# A nanobody against a UPF0029 domain-containing protein

The surface covered by this nanobody was built mainly from β-strands, with a small contribution from a helix. It belonged to a UPF0029 domain-containing protein of Phytophthora kernoviae. All structures and binding outcomes described here were computed, and none was measured.

Target sequence: MAIIRRSGVKLGPGGLIRAYGAAAQEVLEQAEIIDKVPTQFLRVRTSFSYVDVVKRACEHFTAEFVSQEFTQDATFTLSVPVHNTTQFVDFVKTKSSGRVEVEEL

Starting nanobody: QVQLVESGGGLVRTGGSLRLSCAASGSTFGILLMKWYRQAPGLQREWIATIQNNGRIRYASSVEGRFTGSRENEETVYLYLNNLEPEDTAVYYCEVILLQGGRSYWGQGTQVTVSS

Backbone model:
Amino acid sequence: MAIIRRSGVKLGPGGLIRAYGAAAQEVLEQAEIIDKVPTQFLRVRTSFSYVDVVKRACEHFTAEFVSQEFTQDATFTLSVPVHNTTQFVDFVKTKSSGRVEVEEL
Amino acid sequence: QVQLVESGGGLVRTGGSLRLSCAASGSTFGILLMKWYRQAPGLQREWIATIQNNGRIRYASSVEGRFTGSRENEETVYLYLNNLEPEDTAVYYCEVILLQGGRSYWGQGTQVTVSS
């Protein structure tokens, strides 16, 4: 089942809104419903040395950060298009020599 | 702390249907997804379905076409069990995975028994 929704930009806090309200309001009124691409969640764990690898992979494969946790290492929960998941995993594994851990949720 | 309550199990004849529910309460961290599993006596726990917070649902091949998941709201999901057969007899469990930290919580399960 496909869900159709328009692309929209949510406006931030009030002060900035007043400065840009007319233009931002016009953009939101023209927003269209975006068709939903099937996605799945991955959990990615890595040392801080490979965080940039993960960020580049997200840009490359249209993955979105859902949450981030930084303790002694970095843990990311990502939403990844199903059709990009294999390529995402291959990219991070290759660029990190296997040091980035990926778990499908 | 999060608590999960599964309900809706019971005794049903072959070919019958049930609706299971899983309600999470006490979460302050938001829910990433909720999963259904089942475990028959003497067998390993089997994944059945995953219901993502955006409404996307995935099913194990063993139940696809017979079981349908749905999401009532952020904290409550259903699993509709149709065309039940004796091999579907199991304790059905819900797992919730939270947005932050990826923490996982499990309910105590609800028994489904399918008689011939």

Residues were numbered sequentially along each chain, without an antibody numbering scheme. Each mutant was made from the incumbent, the best design so far, and compared with it. The starting nanobody could not be placed on the target with confidence.

## L33→Q + G101→D

Introducing L33→Q + G101→D brought a decline in predicted binding. The mutations added an amide to CDR1 and a negative charge to CDR3. Neither design had a reliable pose, so contacts could not explain the decline.

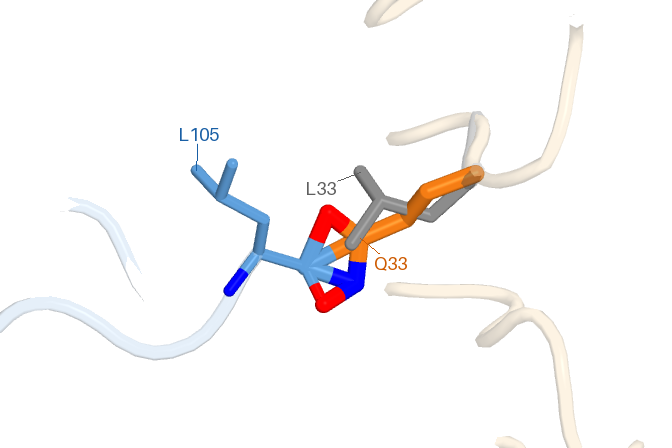
L33→Q is shown near target L105, with old side chains gray, new ones orange and target residues blue. In every panel, a dashed line is a polar contact in that particular model; the text follows the consensus of the predictions, so the two can differ.

## Q52→L + R58→N

What Q52→L + R58→N produced in the model was weaker binding. CDR2 exchanged a polar side chain for a hydrophobic one and gave up a positive charge. The pose remained uncertain, leaving the cause unknown.

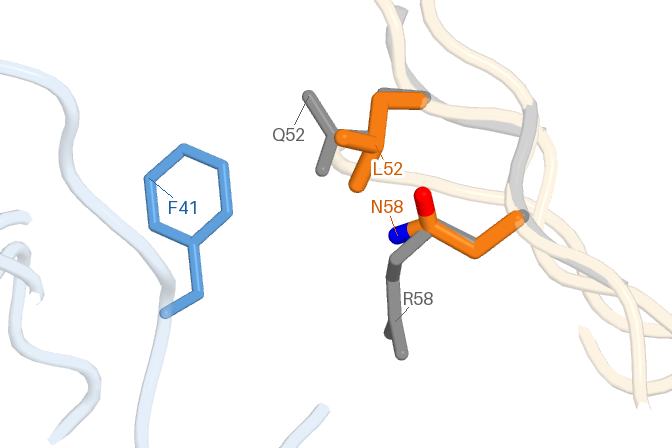
Q52→L + R58→N is shown with target F41.

## L32→T + R58→K

Introduced into the binder, L32→T + R58→K compromised the predicted affinity. CDR1 received a smaller, more polar residue, while CDR2 kept its charge. There was again no dependable pose to interpret, and the starting design remained the incumbent.

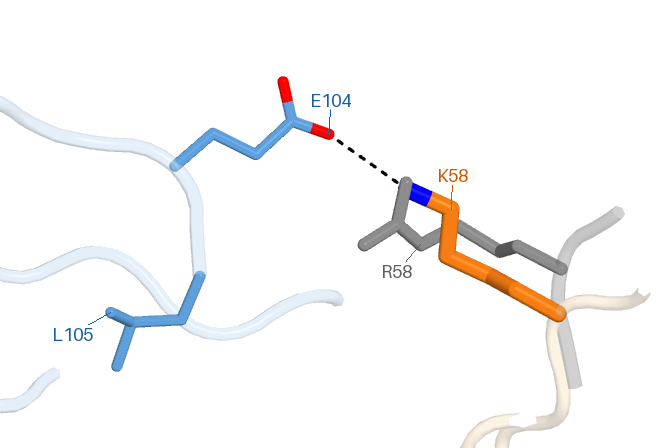
R58→K is shown with target E104 and L105.

## L99→A + G102→P

The predicted effect of L99→A + G102→P on binding was favorable, and this mutant became the incumbent. A confident pose emerged, with the backbone of binder A99 hydrogen-bonded to target R43 and S67. Binder P102 made no persistent contact. Proline restricts a backbone that glycine leaves flexible, so it may have organized CDR3, although the two mutations' contributions could not be separated here.

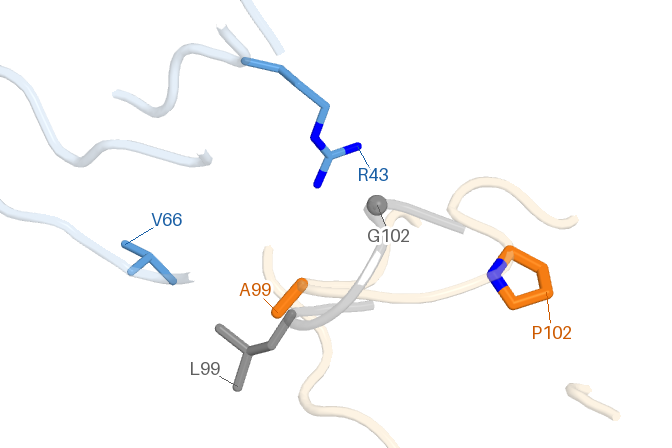
L99→A + G102→P is shown with target R43 and V66.

## L32→Y + A99→N

For this binder, L32→Y + A99→N greatly hindered predicted binding. Binder L32 had packed against target F41, and A99 had supplied backbone hydrogen bonds. With larger, more polar residues at both positions, the model no longer settled on a pose. Either mutation could have been responsible.

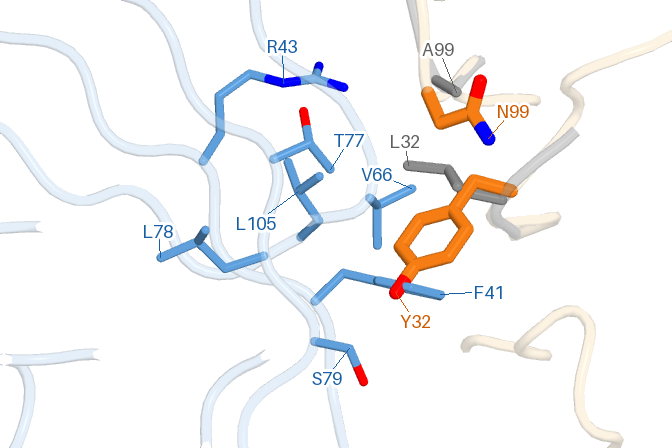
L32→Y + A99→N is shown with target residues including F41, R43 and V66.

## I97→E + A99→S

Introducing I97→E + A99→S brought a steep decline in predicted binding, and the pose became unreliable. Binder I97 had only grazed target R43 and L105. A carboxylate may have been poorly suited to the neighborhood of that leucine, but the serine replacing hydrogen-bonded A99 could also have contributed.

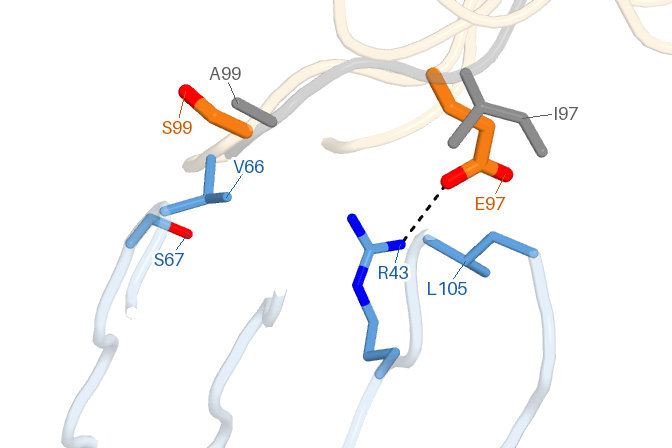
I97→E + A99→S is shown with target R43, V66, S67 and L105.

## L32→R + R56→K

What L32→R + R56→K produced was much weaker modelled binding, with no trustworthy pose. Binder R56 had lain at the fringe of the interface, brushing target T39, Q40 and V82, and lysine preserved its charge. Putting a charge where L32 had met target F41 seemed the likelier cause, though the pair could not establish it.

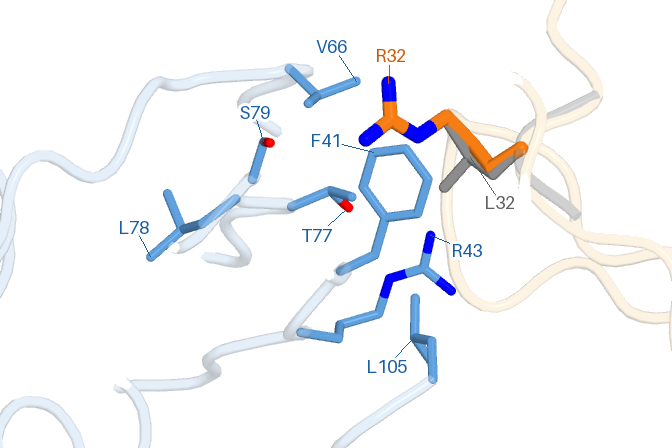
L32→R is shown with target residues including F41, R43 and V66.

## L32→P + G101→N

Introduced into the binder, L32→P + G101→N severely compromised the predicted affinity, and the complex could no longer be modelled confidently. Binder L32 had rested on target F41, while the G101 backbone had hydrogen-bonded to target E69. Both replacements restricted backbone geometry, and neither could be singled out.

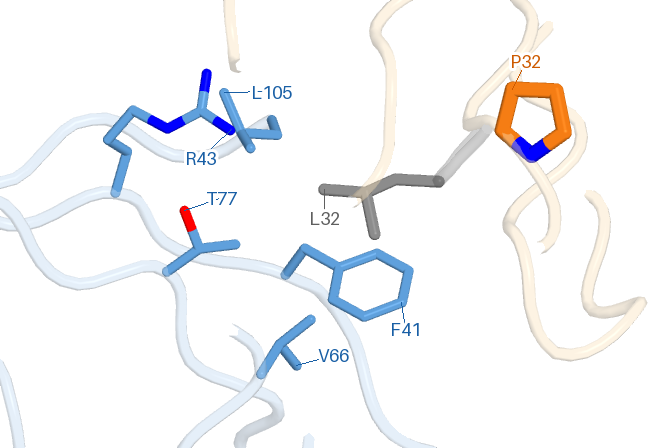
L32→P is shown with target residues including F41, V66 and T77.

## L33→V + Q100→N

The predicted effect of L33→V + Q100→N was strongly favorable, making this mutant the incumbent. Both side chains became shorter, and the pose shifted. In CDR1, position 33 moved its packing from target L105 to F41. In CDR3, position 100 went from packing against target S67 to skimming it.

Binder L32 now reached target V66, and binder K35 packed against target L105 and formed a salt bridge with target E103. The backbone hydrogen bonds from binder L98 and A99 to target R43, and from A99 to target S67, disappeared. Better seating of CDR1 may have outweighed those losses.

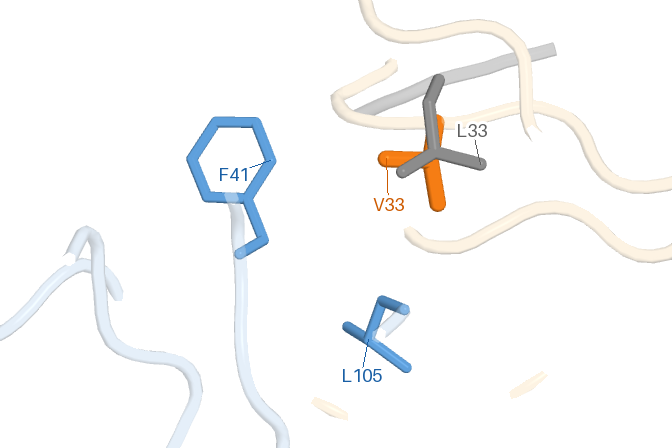
L33→V is shown with target F41 and L105.

## G101→N

For this binder, G101→N helped predicted binding and was carried forward in the new incumbent. The glycine's backbone hydrogen bond to target S67 gave way to light contact with target S67 and T77, while binder R103 gained packing against target E69. The benefit was therefore probably indirect, through the shape of CDR3. This mutation had earlier accompanied L32→P in a large predicted loss, showing how a pair could conceal a useful change.

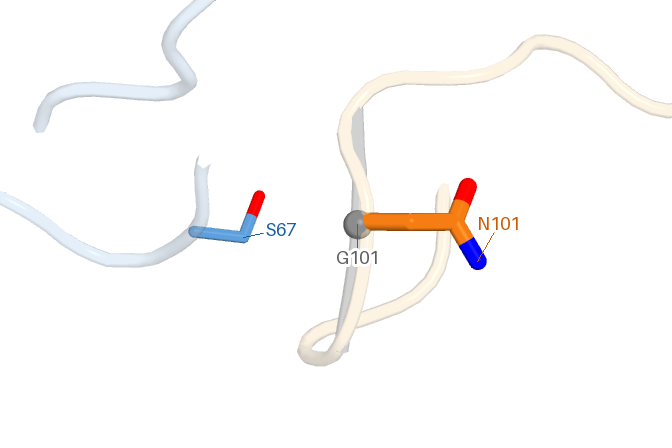
G101→N is shown with target S67.

## L32→R

Introducing L32→R alone brought a large decline in predicted binding and left the pose undetermined. The binder's leucine had packed against target F41 and V66, a nonpolar patch that presumably offered little compensation for burying a charge. Threonine, tyrosine and proline had also fared poorly here, although only in pairs.

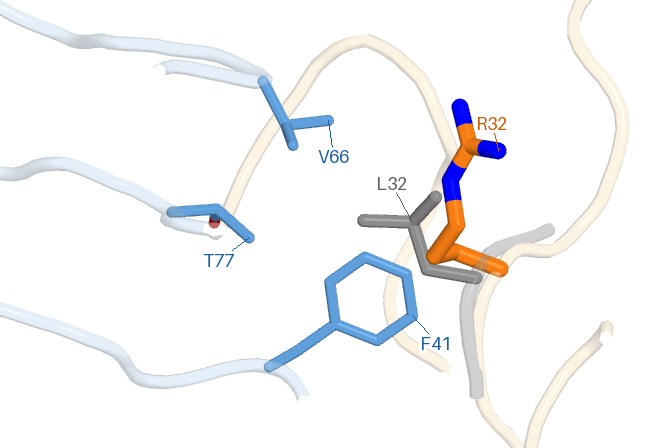
L32→R is shown with target F41, V66 and T77.

## P102→G

What P102→G produced was much weaker predicted binding. In the incumbent, binder P102 packed against target Q68, E69 and T75 and made a backbone hydrogen bond to target R43. Glycine kept the bond but lost the packing, and a new contact between binder Q52 and target F41 did not compensate. The proline ring probably supplied both contact surface and rigidity.

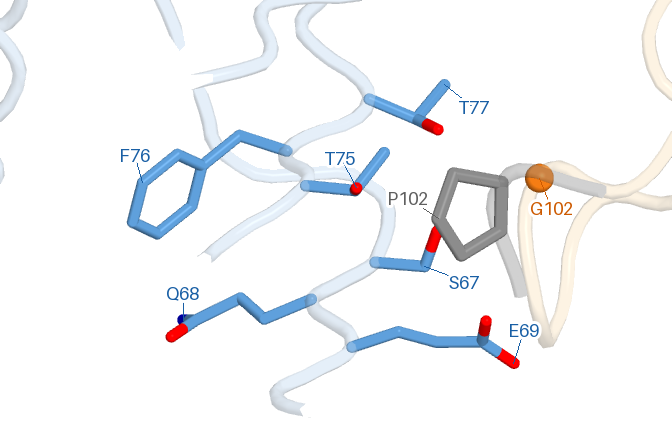
P102→G is shown with target residues including Q68, E69 and T75.

## A99→Y

Introduced into the binder, A99→Y compromised the predicted affinity. Tyrosine, like alanine, only grazed target V66 and S67, but CDR2 contacts changed. Binder R58 lost its salt bridge with target E104. Binder Q52 left target T39 and Q40 for F41 and the L105 backbone, while binder N54 took up hydrogen bonding to the T39 backbone. The added bulk may have nudged the nanobody into a poorer fit.

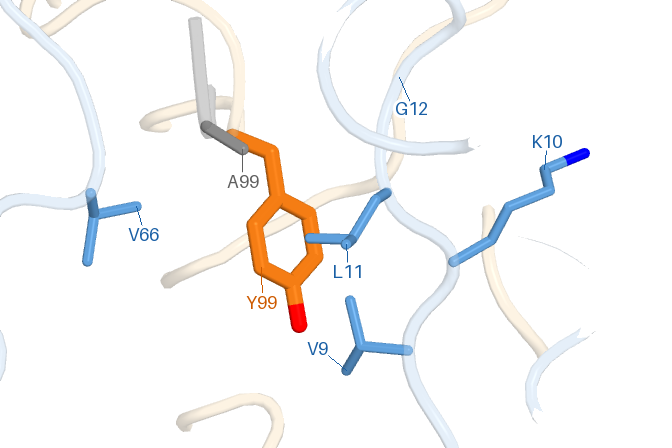
A99→Y is shown with target V9, K10, L11, G12 and V66.

## P102→N

The predicted effect of P102→N was strongly unfavorable. Asparagine retained the backbone bond to target R43 and the packing against T75, and hydrogen-bonded to E69, but no longer packed against Q68 or E69. Binder A99 regained a backbone bond to target S67, while binder R103 lost its packing and salt bridge with target E69. As with glycine, the result suggested that hydrogen bonds could not replace proline's shape.

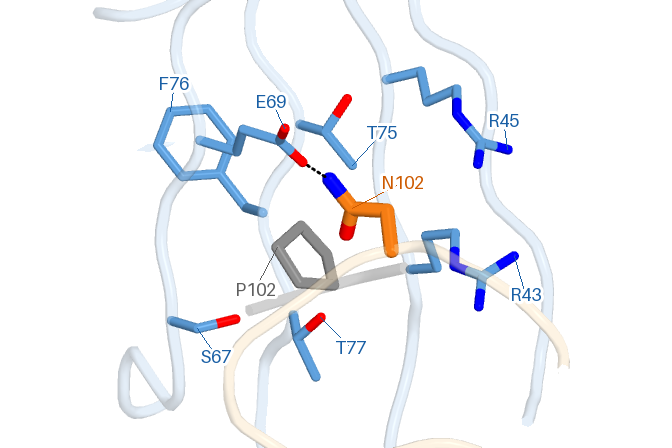
P102→N is shown with target residues including R43, E69 and T75.

## N53→H + S104→K

For this binder, N53→H + S104→K greatly hindered predicted binding. In CDR2, histidine packed against target F41, which asparagine had only brushed. In CDR3, lysine traded serine's hydrogen bond to target R43 for a salt bridge with target E103.

Binder L98 and A99 regained backbone bonds, but binder K35 lost its packing against target L105, and binder P102 against target Q68 and T75. The new contacts apparently cost more valuable ones, though neither mutation was tested alone.

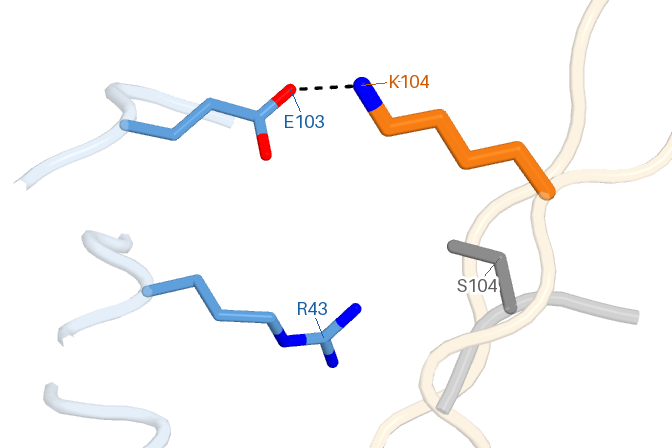
S104→K is shown with target R43 and E103.

## I97→L + N101→G

Introducing I97→L + N101→G brought a sharp decline in predicted binding. Leucine packed against target L105 as isoleucine had, while position 101 exchanged light contact with target S67 and T77 for light contact with E69. Binder L32 lost target V66, and binder P102 lost its bond to target R43 and its packing against Q68.

The backbone bonds of binder L98 and A99 again returned without rescuing the design. Undoing G101→N probably contributed, but the share due to I97→L remained unknown.

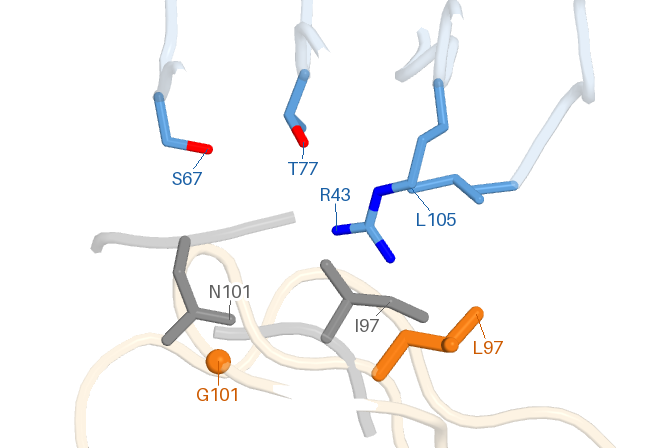
I97→L + N101→G is shown with target R43, S67, T77 and L105.

## V33→L

What V33→L produced was weaker predicted binding, so the incumbent stayed. Leucine kept valine's packing against target F41 and also reached L105, while binder Q52 gained contact with F41. These added contacts did not explain the loss. The reversal did suggest that valine had contributed to the earlier gain from L33→V + Q100→N.

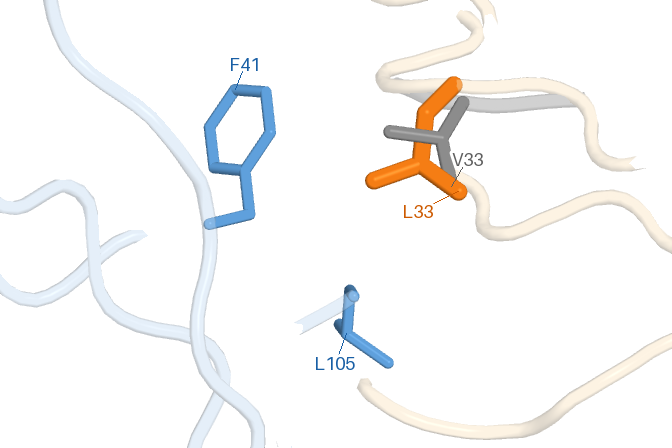
V33→L is shown with target F41 and L105.

## The resulting design

The best design carried L33→V + L99→A + Q100→N + G101→N + G102→P. It had a confidently modelled interface and far better predicted binding than the starting nanobody.

Final sequence: QVQLVESGGGLVRTGGSLRLSCAASGSTFGILVMKWYRQAPGLQREWIATIQNNGRIRYASSVEGRFTGSRENEETVYLYLNNLEPEDTAVYYCEVILANNPRSYWGQGTQVTVSS

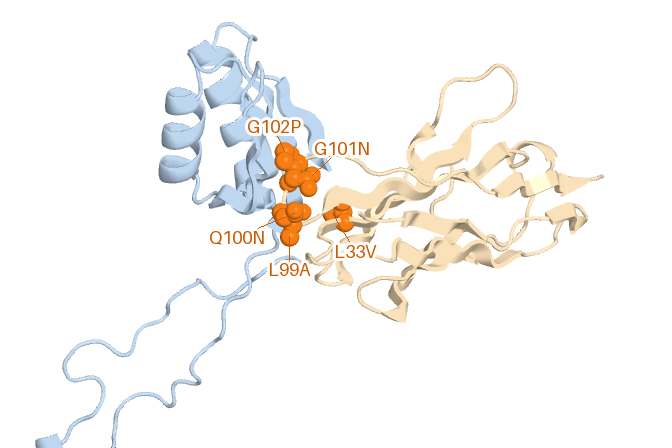
The final complex is shown with the target pale blue, the binder pale orange and side chains differing from the start as orange spheres.

## What the predictions favored

The predictions favored aliphatic side chains against the target's hydrophobic residues: binder L32 on F41 and V66, binder V33 on F41, and binder I97, alongside K35, on L105. In CDR3 they favored a small alanine at 99, asparagine over glycine at 101, and especially proline at 102, lying against target Q68, E69 and T75.

Polar contacts completed the modelled interface, although none of these positions was mutated alone. Binder R58 and R103 formed salt bridges with target E104 and E69, respectively. Binder Q52 hydrogen-bonded to the target's T39 backbone, and binder S104 to target R43.

The predictions argued most strongly against arginine at binder position 32 and against replacing P102, and also against leucine at 33 and tyrosine at 99. Extra contacts were no guarantee of improvement, particularly when they displaced the packing of L32 or P102, or the salt bridges.